How can a small protein satisfy the backbone hydrogen-bonding groups of an exposed strand, cover the nonpolar side chains around it and accommodate charged neighbors? That is the problem at this site on a GntR family transcriptional regulator from Actinomycetes.

Target sequence: MIVVDSTSPVPPFEQLRAQLARQIQDHTLAVGTKLPTIRRLAADLGLAVNTVGRAYRELEEAGLIETRGPAGSFVSAAGGQGRERARRAAAEYATVIASVGIDTGEALRIVQAALTNGTAVSPPSSLSTAHVPDGDPDA

Starting minibinder, 65 residues: SRRRILRSWKEQLAPLFKSEKDKRELKRLFRRFRKEGSLKEVFREIPEFFRKNAGGRKFKVVRLN

Backbone model:
């Protein structure tokens, strides 16, 4: 289920992206589920094709979906592993932090800076202005 | 599972409403969906819930399958 609020201050592409990402990561959308075409979903939601295309591109860049040429876009087999990979990375980080004697508060600030700096100059999603979903057969 | 799907959808929708009254009504609605066992009923009733509680906001609800 996707719900878009056209009156929300949250951009429609982010509403769509976040909802799909959540449902993939919590297995509400099963691995191998075929997503609607960008054109079909844009028509159903009353959004521009580029808006939906941006959401799909960001999901693909995050490893949550994959495009299989003319066959379309699908929930990635790696999509259900993303939370586990994140947990493992966090555990490794915590081990390093403990070994150098950094307290939890500073450790959290370091992580927050890393997440922000990874997208601070230009979020990867902004780079998706060249993110034409050419890999989606219906885009 | 159906329970996981319904919980995921409730968590997705809850932030769209700021009033505690609306949040309580949403929780009651999803509790009923869980008891009655129909995911199809969600797509029938959620647009009405938004129409009743959204104060004129416009929502589009799309079933992915």

Each step alters the current lead, the best design so far. All structures and outcomes here are computed predictions, untested by experiment. Residues belong to the binder unless marked as the target's.

## Step 1

Q: What does N65Q do at the binder's C-terminus?

A: Predicted binding is essentially unchanged, so the start remains the lead. Neither amide keeps a stable target contact, and R4 loses its packing against target H27 without evident cost.

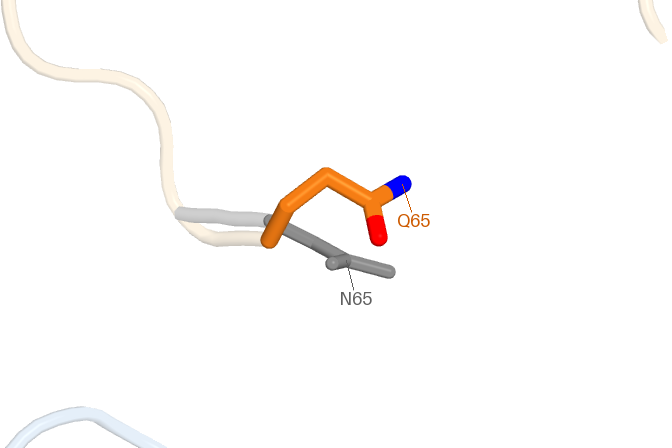
N65Q, with the old side chain gray and the new orange; target residues, otherwise blue, are too distant to appear. Dashes in these pictures mark polar contacts in a single prediction; a bond that most other predictions lack is treated as absent in the text.

## Step 2

Q: How does K58S+V62N fare?

A: Predicted binding is far weaker, with no reliable placement. In the lead, K58 and V62 pair their backbones with target S6 and I2, and V62 rests against target L41, D44 and L45. Polar asparagine probably suits those leucines poorly, though neither substitution is isolated.

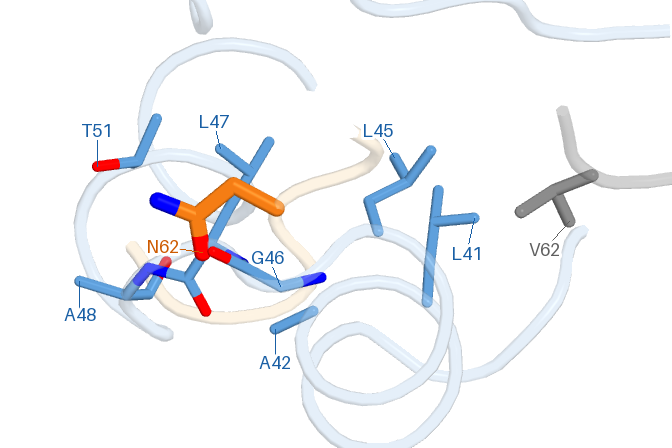
V62N overlaid on the lead's pose, near target L41 and L45.

## Step 3

Q: What follows from Q12L in helix 1?

A: The substitution is computed to be neutral and is not kept. Glutamine hydrogen-bonds to target Q19, Q23 and the M1 backbone. Leucine instead packs against target M1 and Q19, while S8 gains packing with target T28. Added packing may offset the lost bonds.

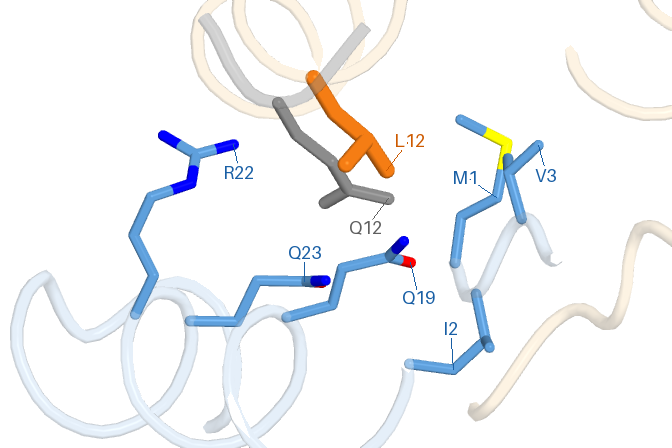
Q12L beside target M1, Q19 and Q23.

## Step 4

Q: What does V61Q do in the binder's strand?

A: The design is much less likely to bind, by the model, and its position becomes uncertain. Valine lies against target M1 and V3, nonpolar surroundings that probably cannot accommodate a longer, polar amide.

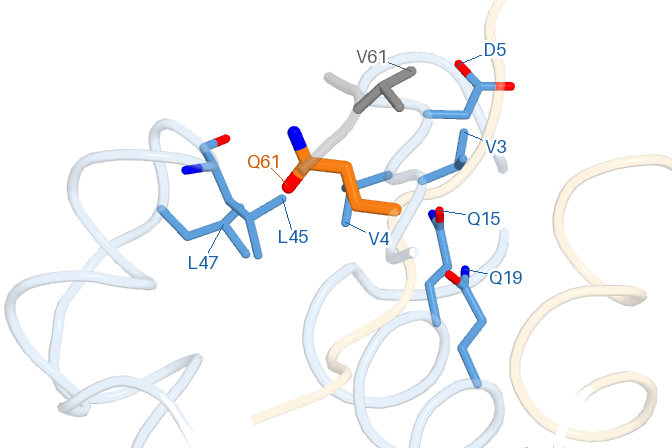
V61Q overlaid on the lead's pose, near target V3 and Q19.

## Step 5

Q: How does neighboring K60R compare?

A: Predicted binding is similar, and the lead stands. Arginine preserves the backbone pairing with target V4 and the packing against target L45. Its added hydrogen bond to the target D44 backbone brings no clear benefit.

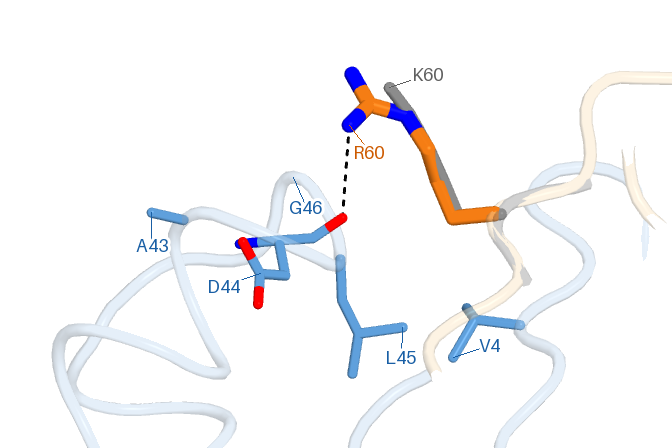
K60R beside target V4, D44 and L45.

## Step 6

Q: What is the effect of F50N+K58H?

A: The pair is computed to be unfavorable, leaving no dependable pose. In the lead, F50 reaches from helix 3 to target V3, and loop residue K58 pairs with target S6. Losing a hydrophobic group at 50 may matter, but histidine could contribute.

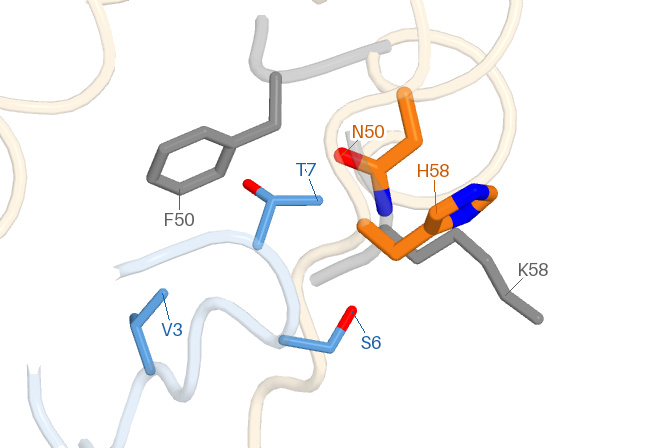
F50N+K58H near target V3, S6 and T7.

## Step 7

Q: What happens with E45Y in helix 3?

A: Predicted binding is stronger, and this becomes the current lead. Neither residue steadily touches the target. Elsewhere, S8 gains packing with target T28, R4 loses its hydrogen bond to target D26, and Q12 stops packing against target Q19. These shifts do not explain the gain.

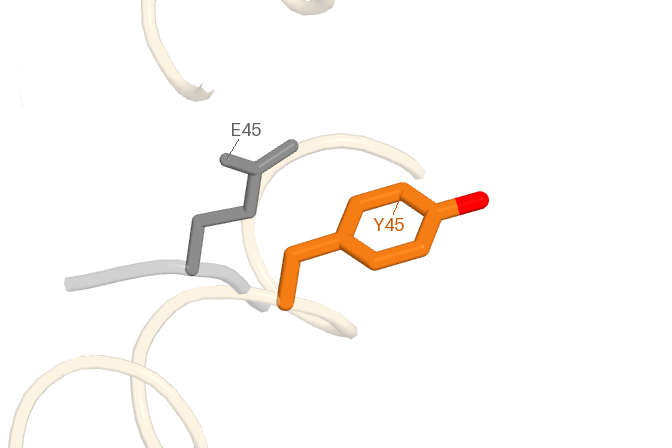
E45Y, with no target residue close enough to draw.

## Step 8

Q: How does F59K in the strand fare?

A: The variant is predicted to bind far more weakly and cannot be placed reliably. Phenylalanine covers target V3 and D5. Although lysine might attract that aspartate, it probably cannot replace the ring's broad packing surface.

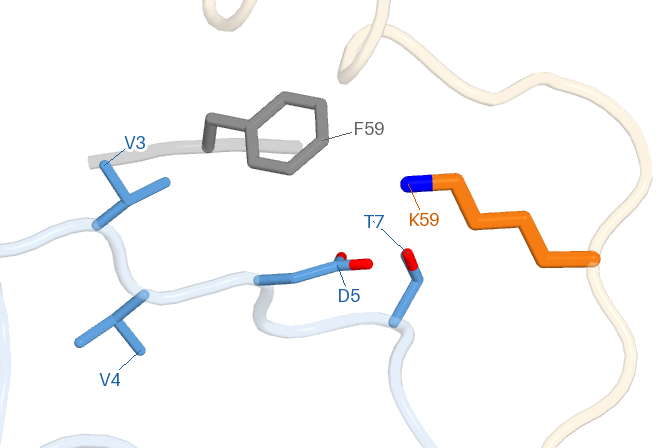
F59K overlaid on the lead's pose, near target V3 and D5.

## Step 9

Q: What about Q12D+F59K?

A: The pair is computed to be strongly unfavorable, with no trustworthy pose. It removes both the ring over target V3 and the glutamine bonded to target M1 and Q19. F59K alone causes a large loss, so aspartate's share is unknown.

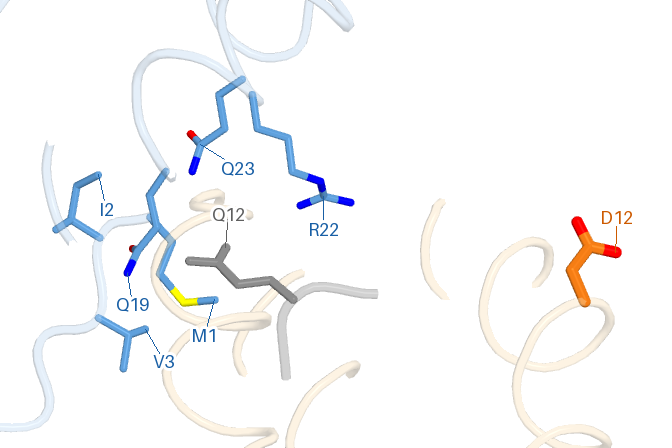
Q12D overlaid on the lead's pose, near target M1, Q19 and R22.

## Step 10

Q: What does R4Q do in helix 1?

A: Predicted binding holds level, so the lead keeps R4. Packing against target H27 gives way to a hydrogen bond with the target D26 backbone, suggesting that positive charge is dispensable here.

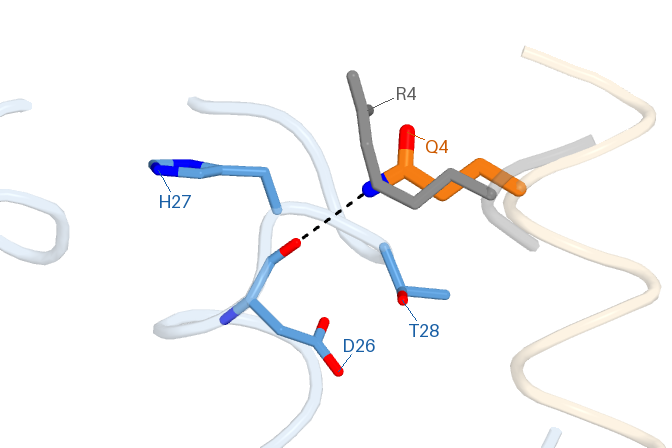
R4Q beside target D26, H27 and T28.

## Step 11

Q: How does R4K+Q12H compare?

A: Predicted binding is much weaker, and the bound arrangement is uncertain. The lead's R4 touches target H27, while Q12 hydrogen-bonds to target M1 and Q19. A rigid imidazole may fit poorly where glutamine and leucine are tolerated, but lysine's part cannot be separated.

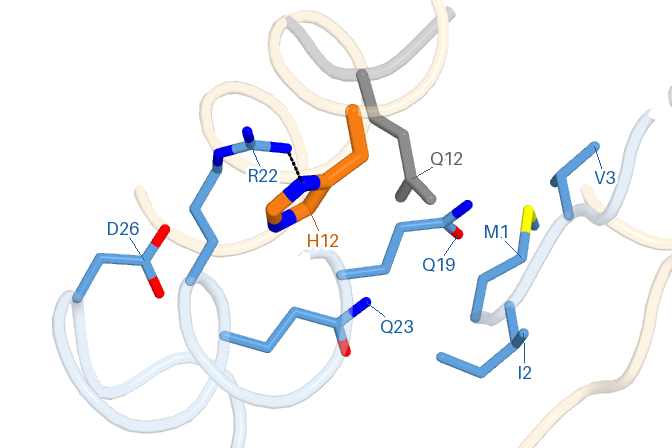
Q12H near target M1, Q19 and Q23.

## Step 12

Q: What follows from E20K+E36S?

A: The design is predicted to bind more tightly and becomes the current lead. Position 20 in helix 2 and position 36 in a loop lack stable target contacts before and after. Removing acidic groups might improve overall electrostatics or the fold, but the contacts offer no explanation.

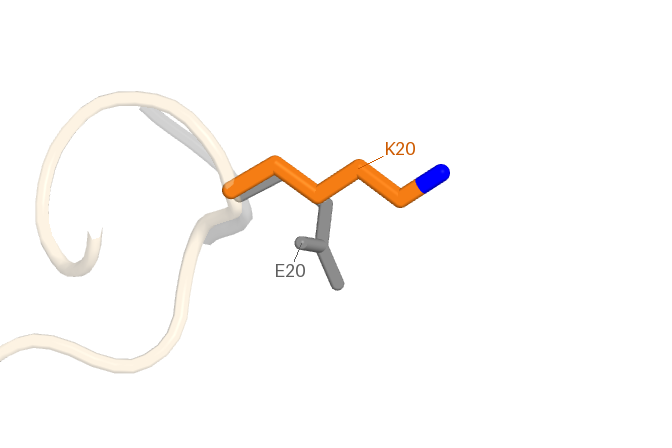
E20K, with no target residue within drawing range.

## Step 13

Q: What is the effect of F50L+N65Q?

A: The pair is computed to be favorable, and both substitutions are carried forward. N65 only grazes target T33, whereas Q65 hydrogen-bonds to the target T28 backbone and packs against target L29. Leucine retains little of F50's contact with target V3. Meanwhile, R57 gains contact with target D5, and V61 leaves target V3. The terminal contacts may help, but N65Q alone is neutral in step 1, so the credit stays with the pair.

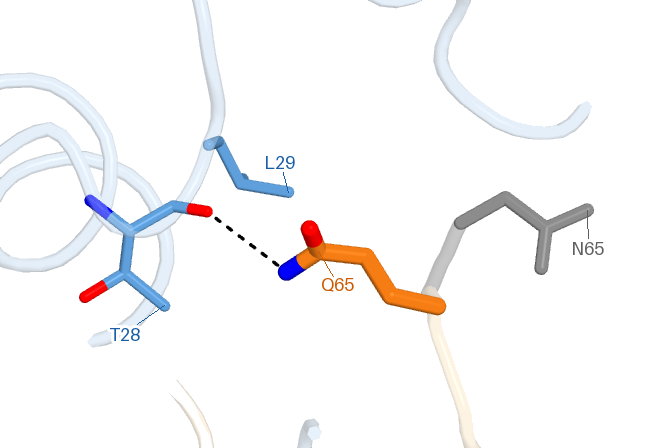
N65Q beside target T28 and L29.

## Step 14

Q: How does W9I+L50V fare?

A: Predicted binding is far weaker. In helix 1, isoleucine touches target M1 as tryptophan does, but V50 loses leucine's faint contact with target V3. L16 and V61 gain packing with target V3, while L13 loses target M1 and V62 loses target L41. Shrinking both side chains may loosen the core behind the interface.

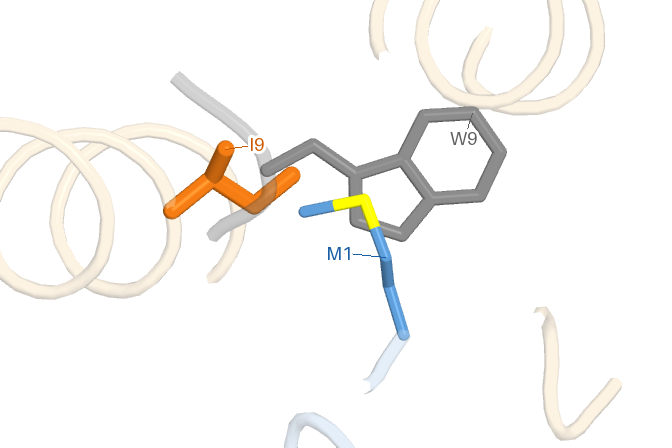
W9I beside target M1.

## Step 15

Q: What happens with L13Q+V61N?

A: By the model, this variant is much less likely to bind, and no convincing pose emerges. L13 in helix 1 and V61 in the strand both contact target M1 in the lead. Amides probably make a poor lining for methionine, consistent with V61Q.

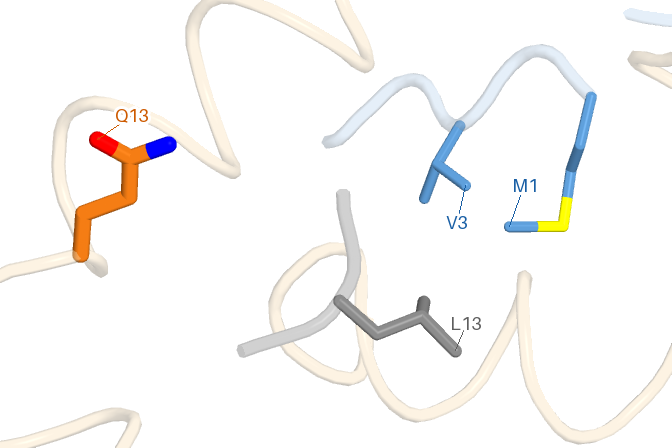
L13Q overlaid on the lead's pose, near target M1 and V3.

## Step 16

Q: What does R7D+L64M do?

A: The design is predicted to bind more weakly. Position 7 in helix 1 has no lasting target contact either way. Near the C-terminus, M64 keeps leucine's contacts with target I2 and P36 but trades target L29 for M1. Q65 loses its bond to target T28 and K58 its packing with target T7, although R4 and V61 regain contacts. The tail may sit less well, or the charge reversal may contribute.

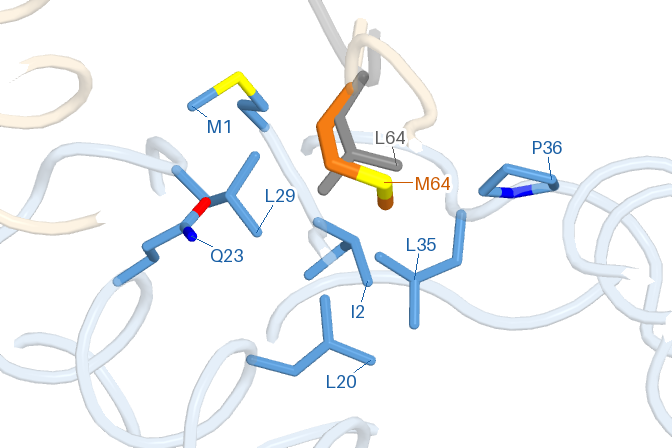
L64M among target M1, I2, L29 and P36.

## Step 17

Q: How does L13V+L50F compare?

A: It is computed to be unfavorable, and the lead stands. Shorter V13 only brushes target M1, where leucine packs. F50 and V61 regain packing with target V3, while R57 loses target D5. Reduced coverage of the methionine may contribute, though the substitutions are not separated.

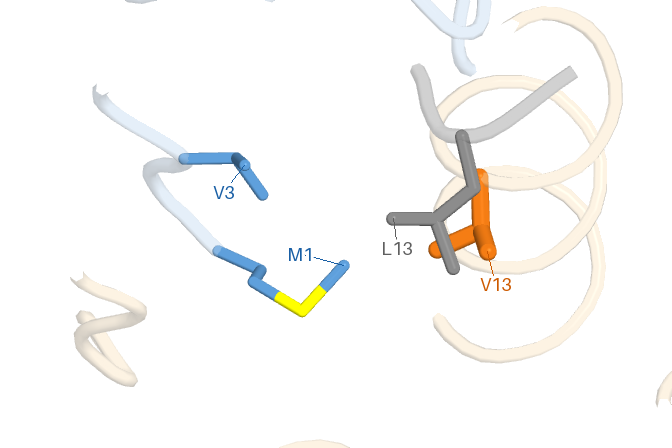
L13V near target M1 and V3.

## What this target wants

The best design comes from step 13 and carries E20K+E36S+E45Y+F50L+N65Q. Its predicted binding is far stronger than the start's, with a confidently modelled interface.

Final sequence: SRRRILRSWKEQLAPLFKSKKDKRELKRLFRRFRKSGSLKEVFRYIPEFLRKNAGGRKFKVVRLQ

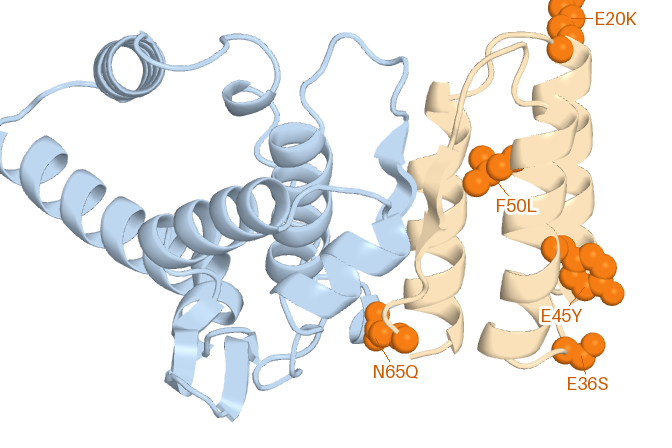
The final complex, with the target pale blue, the binder pale orange and side chains differing from the start as orange spheres.

The predictions favor a strand whose backbone at 58, 60 and 62 pairs with target S6, V4 and I2. Nonpolar side chains accompany that pairing: F59 over target V3, V61 against target M1, V62 against target L41 and L45, and L64 among target I2, L29 and P36. Bulky hydrophobic W9, L13, F43 and I46 further surround target M1.

Polar contacts complete the modelled interface, with E11 forming a salt bridge to target R22 and Q65 bonding to target T28. Position 12 accepts glutamine or leucine, position 4 arginine or glutamine, and position 60 lysine or arginine. Substitutions away from the interface can also help.

The clearest things to avoid are lysine at 59 and a polar amide at 61. Paired substitutions also argue, less directly, against polar residues at 13, 50 and 62, histidine at 12, and smaller side chains at 9 and 13.